User: The target is arsenate reductase from candidate-phylum bacteria: MRAILYDKSCDCPASELARRALADARVDFESRSLEAHPVDRDGALRLARGAKRFLVKTGAGFVRRDAVEEPVSDAQALDWLLHEDGLLRVPVLVWGDLLVRGYTDELYARALAEPPAPS
The starting minibinder has 76 residues: SEREIAIRGLHFLAQQIDKQPGNRRLTEAWRAAKKYVESPDPARYREEAVRALKRAAPLVNAETREVIRNLIDIID
How does it sit?

Model: All structures and binding changes here are computed, not measured. The binder leans mainly on helix 4, where Glu66, Arg69 and Asp73 form salt bridges with the target's Lys8, Asp85 and Arg89, respectively. Its Asn70 hydrogen-bonds to the target's backbone at Asp11, and its terminal Asp76 does so at Gly59. From helix 3, Lys54 pairs with the target's Glu84.

User: What about lysine in place of Glu66 and tryptophan in place of Ile72, both in helix 4?

Model: The predicted effect is negative. Glu66 pairs with the target's Lys8 and Ile72 rests on its His83, whereas the mutant has no reliable placement. Charge repulsion or tryptophan's bulk could be responsible. The start remains the reference, the best design so far.

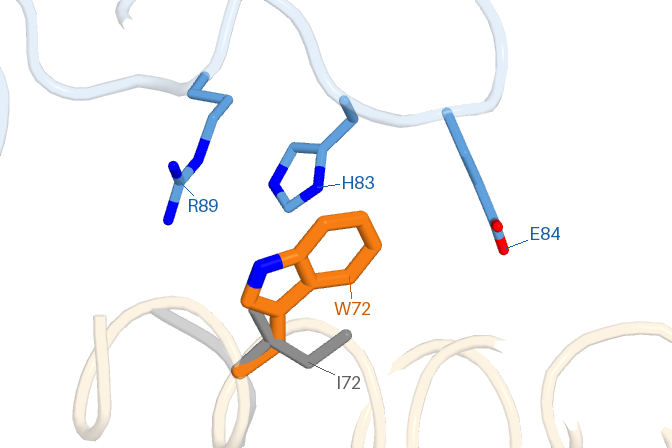
Tryptophan in place of Ile72 near the target's His83, Glu84 and Arg89, with the old side chain gray, the new orange and target residues blue. Dashes in these pictures mark polar contacts in a single prediction; only those that persist from model to model count as bonds in the text.

User: Glutamine in place of Arg69, with tyrosine in place of Asn70?

Model: The pair is predicted to be harmless, but no better, so the reference stays. Gln69 still touches the target's His83, but loses Leu87 and reduces the Asp85 salt bridge to a hydrogen bond. Tyr70 trades the bond to the target's Asp11 backbone for contact with Pro13.

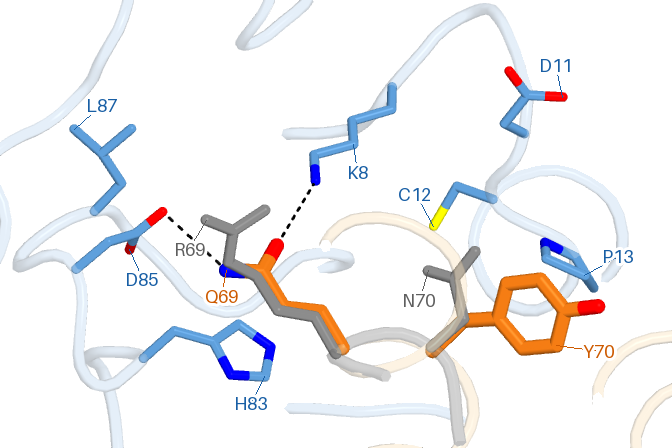
Glutamine in place of Arg69 and tyrosine in place of Asn70, with the target's Asp11, Pro13, His83 and Asp85.

User: In helix 3, arginine in place of Lys54 and alanine in place of Leu59?

Model: This is a predicted gain, and both enter the reference. Arg54 lies against the target's Glu84 without the former salt bridge, close to the like-charged Arg89. The binder's position 59 makes no lasting contact either way. Elsewhere, the binder's Glu2, Asn70 and Asp73 gain contacts with the target's Lys57, Lys8 and Arg89, respectively. The binder may settle better, though neither substitution can be credited separately.

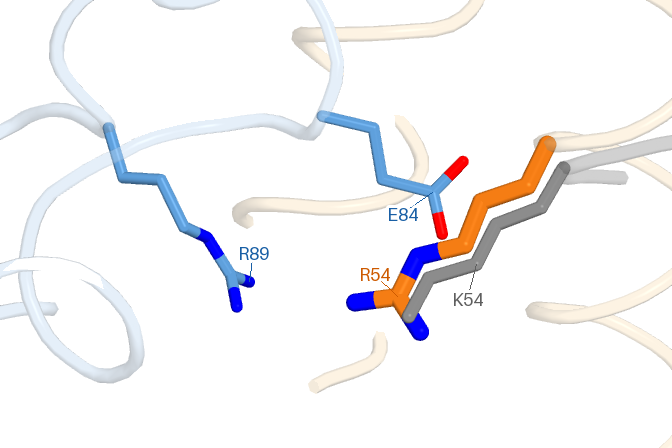
Arginine in place of Lys54, beside the target's Glu84 and Arg89.

User: And glutamine in place of Arg69 alone?

Model: It is expected to hurt. Again the target's Leu87 contact goes and the Asp85 salt bridge becomes a hydrogen bond. The binder's Glu2 also loses the target's Lys57. Arginine's reach and charge seem worth its proximity to the target's Lys8. Tyr70 may compensate in the earlier pair, but the references differ.

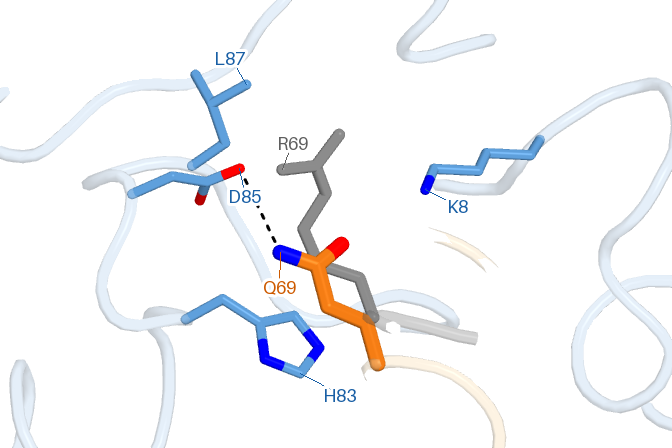
Glutamine in place of Arg69, among the target's Lys8, His83, Asp85 and Leu87.

User: Arginine in place of Asn70, plus glutamate in place of Asp73?

Model: A large predicted loss follows, with no dependable pose. In the reference, Asn70 fits against the target's Lys8, Asp11 and Cys12, while Asp73 engages its His83, Arg89 and Val90 backbone. Longer side chains may not fit these polar sites.

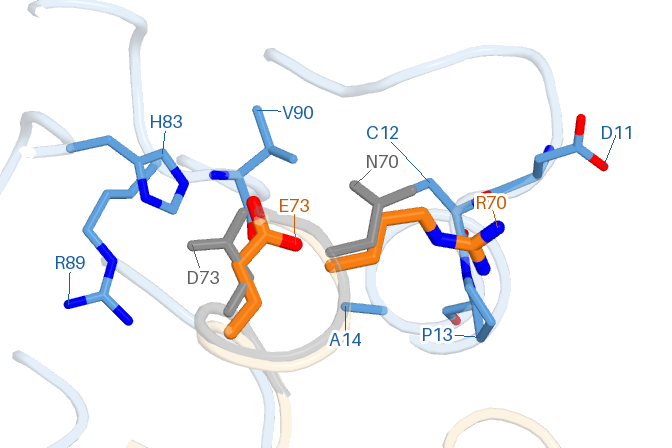
Arginine in place of Asn70 and glutamate in place of Asp73, overlaid on the reference pose near the target's Asp11, His83 and Arg89.

User: What does glutamate in place of Asp73 do by itself?

Model: It is computed to be strongly unfavorable. Glu73 keeps the target's His83 and Arg89, and its backbone bonds to Lys57, but the hydrogen bond to the Val90 backbone disappears. The binder's Asn70 shifts from the target's Lys8 and Cys12 toward Pro13. The charge is unchanged, so the extra methylene probably nudges helix 4 out of place.

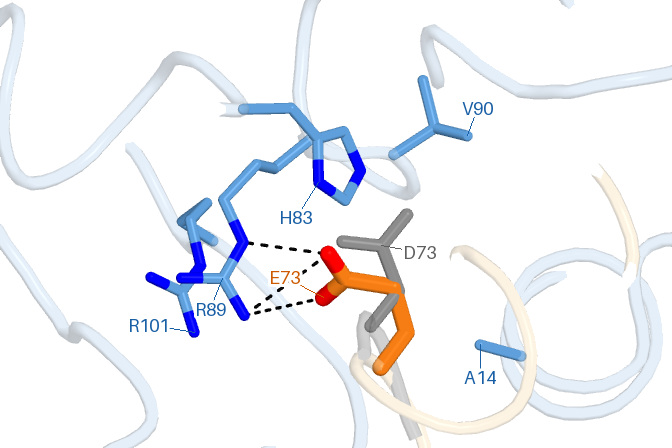
Glutamate in place of Asp73, with the target's His83, Arg89 and Val90.

User: Aspartate in place of Glu2 in helix 1, and histidine in place of Asp76?

Model: The predicted effect is sharply negative, and the docking becomes uncertain. In the reference, Glu2 pairs with the target's Lys57. Asp76 bonds to the target's Gly59 backbone and, through its own backbone, to Arg89 and Arg101. Shortening one acid or removing the other could disrupt this basic patch.

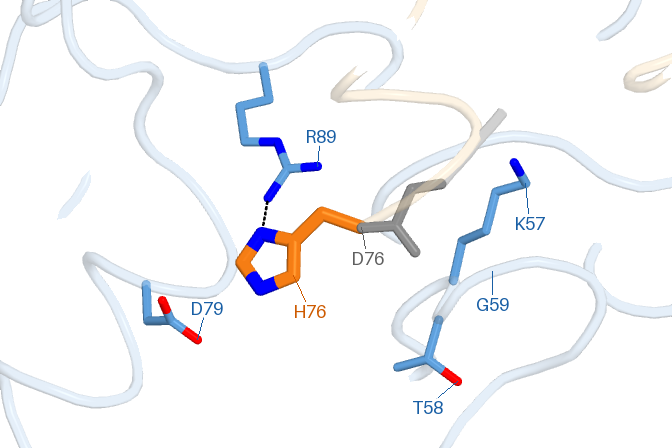
Histidine in place of Asp76, near the target's Lys57, Gly59 and Arg89.

User: Phenylalanine in place of Tyr36, in helix 2?

Model: That is predicted to be helpful, and it joins the reference. Neither ring has a steady contact with the target. The only new encounter brings the binder's Arg46 near the target's like-charged Lys57, so the contacts do not explain the result.

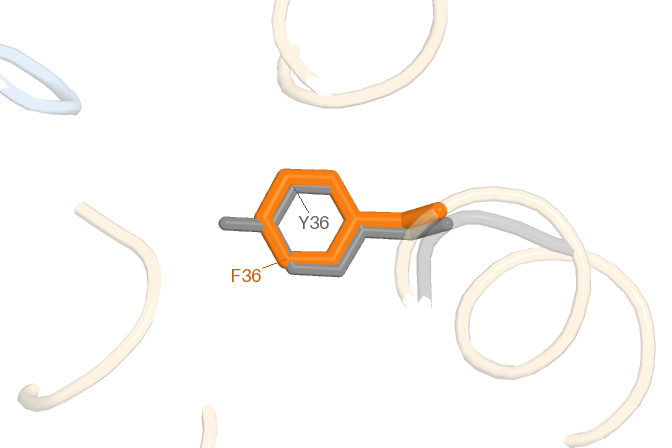
Phenylalanine in place of Tyr36, with no target residue close enough to draw.

User: Glutamate in place of Asp76?

Model: It is expected to hurt badly. No trustworthy pose remains to preserve Asp76's bonds to the target's Gly59, Arg89 and Arg101. Since the charge is retained, aspartate's shorter reach appears to matter.

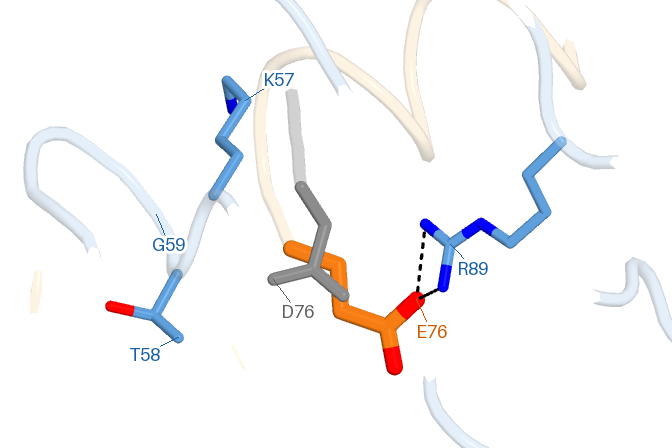
Glutamate in place of Asp76, beside the target's Lys57, Gly59 and Arg89.

User: Leucine in place of Arg54, with lysine in place of Asp76?

Model: Together they are computed to be highly unfavorable. The mutant finds no clear placement. Leucine offers no charge to the target's Glu84, where Arg54 rests, and lysine brings positive charge toward its Arg89 and Arg101. Either could contribute.

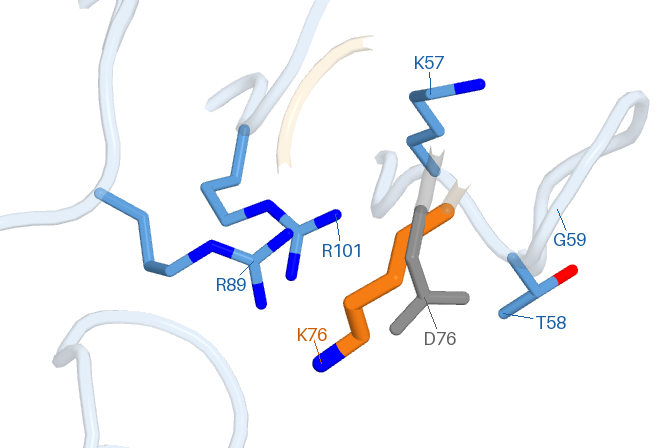
Lysine in place of Asp76, overlaid on the reference pose near the target's Gly59, Arg89 and Arg101.

User: Lysine back in place of Arg54, and glutamate in place of Asp73?

Model: The predicted loss is large. With the pose uncertain, neither position 54's contact with the target's Glu84 nor position 73's with His83 and Arg89 can be confirmed. The start accommodates Lys54, so Glu73, predicted to be harmful alone, is the likelier cause.

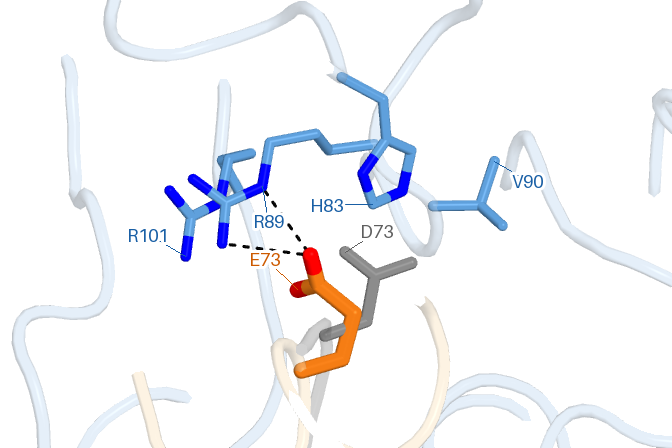
Glutamate in place of Asp73, amid the target's His83, Arg89, Val90 and Arg101.

User: Glutamate in place of Asn70 and glutamine in place of Asp76?

Model: These are predicted to be very harmful, leaving no settled pose. Glu70 cannot donate Asn70's hydrogen bond to the target's Asp11 backbone, and Gln76 is longer and uncharged where Asp76 meets the target's Gly59. Their shares cannot be separated.

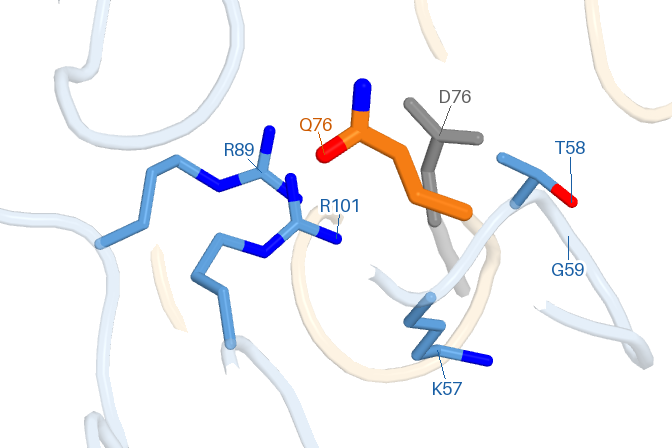
Glutamine in place of Asp76, overlaid on the reference pose by the target's Lys57, Gly59 and Arg89.

User: Alanine in place of Arg46 in helix 3, with glutamate in place of Asp73?

Model: The predicted effect is strongly negative, and the binder's position is unresolved. Alanine would ease repulsion from the target's Lys57 but give up Arg46's contact with its Gly59 and Ala60. Glu73 could account for the result, so this says little about Ala46.

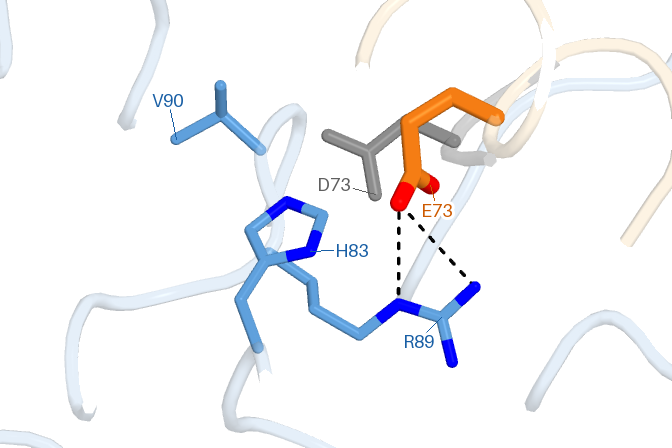
Glutamate in place of Asp73, next to the target's His83, Arg89 and Val90.

User: Tryptophan in place of Arg54 and lysine in place of Arg69?

Model: Here there is a steep predicted loss, without a credible pose. Tryptophan puts a bulky neutral ring by the target's Glu84. Lysine keeps its charge but may not match Arg69's broad contact with the target's His83, Asp85 and Leu87.

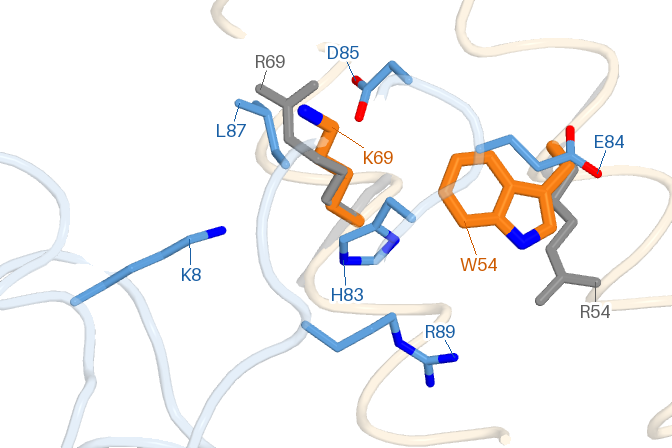
Tryptophan in place of Arg54 and lysine in place of Arg69, overlaid on the reference pose near the target's Glu84, Asp85 and Leu87.

User: Tyrosine back in place of Phe36, and leucine in place of Ile75 in helix 4?

Model: The combination is expected to help and becomes the reference. Position 36 stays off the interface, and Leu75, like isoleucine, only grazes the target's Lys57 and Gly59. The binder's Ile5 loses the target's Leu17, so contacts offer no explanation. Only Leu75 separates this mutant from the earlier Tyr36 reference, which points to leucine, perhaps through its greater helix propensity.

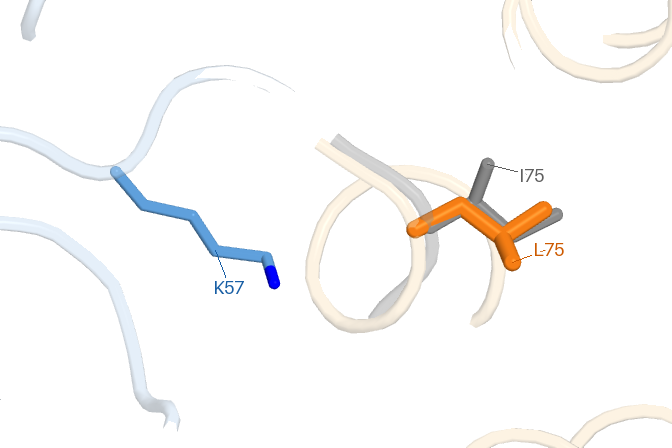
Leucine in place of Ile75, near the target's Lys57.

User: And on this reference, glutamate in place of Asp73?

Model: It is again computed to be strongly unfavorable. Glu73 holds the target's His83 and Arg89 and gains a backbone bond to Lys57, yet loses the hydrogen bond to the Val90 backbone. The binder's Ile72 also leaves the target's His83, again suggesting that glutamate is too long.

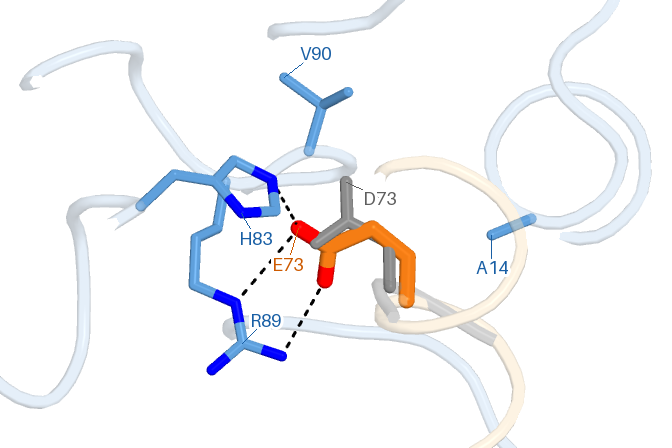
Glutamate in place of Asp73, with the target's Ala14, His83, Arg89 and Val90.

User: Which design comes out best overall?

Model: The one carrying Arg54, Ala59 and Leu75, a large predicted gain over the start, with a confidently modelled interface: SEREIAIRGLHFLAQQIDKQPGNRRLTEAWRAAKKYVESPDPARYREEAVRALRRAAPAVNAETREVIRNLIDILD

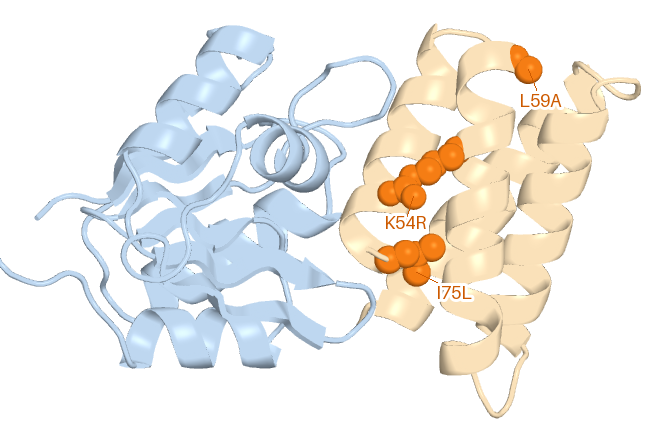
The final complex, with the target pale blue, the binder pale orange and side chains that differ from the start as orange spheres.

User: What does this target want from a binder?

Model: The predictions favor short acids at binder positions 73 and 76: Asp73 for the target's His83, Arg89 and Val90 backbone, and Asp76 for its Gly59 backbone and nearby arginines. They also favor long, positive Arg69 across the target's His83, Asp85 and Leu87.

With less direct evidence, they support the binder's Glu2 and Glu66 opposite the target's Lys57 and Lys8, small polar Asn70 by its Asp11, and aliphatic Ile72 on its His83. Leu75 is favored at the edge, and Arg54 and Ala59 as a pair.

Above all, the predictions argue against lengthening either aspartate, even to glutamate, and more mildly against neutral glutamine alone at binder position 69. On this surface, a side chain's length appears to matter even when its charge matches.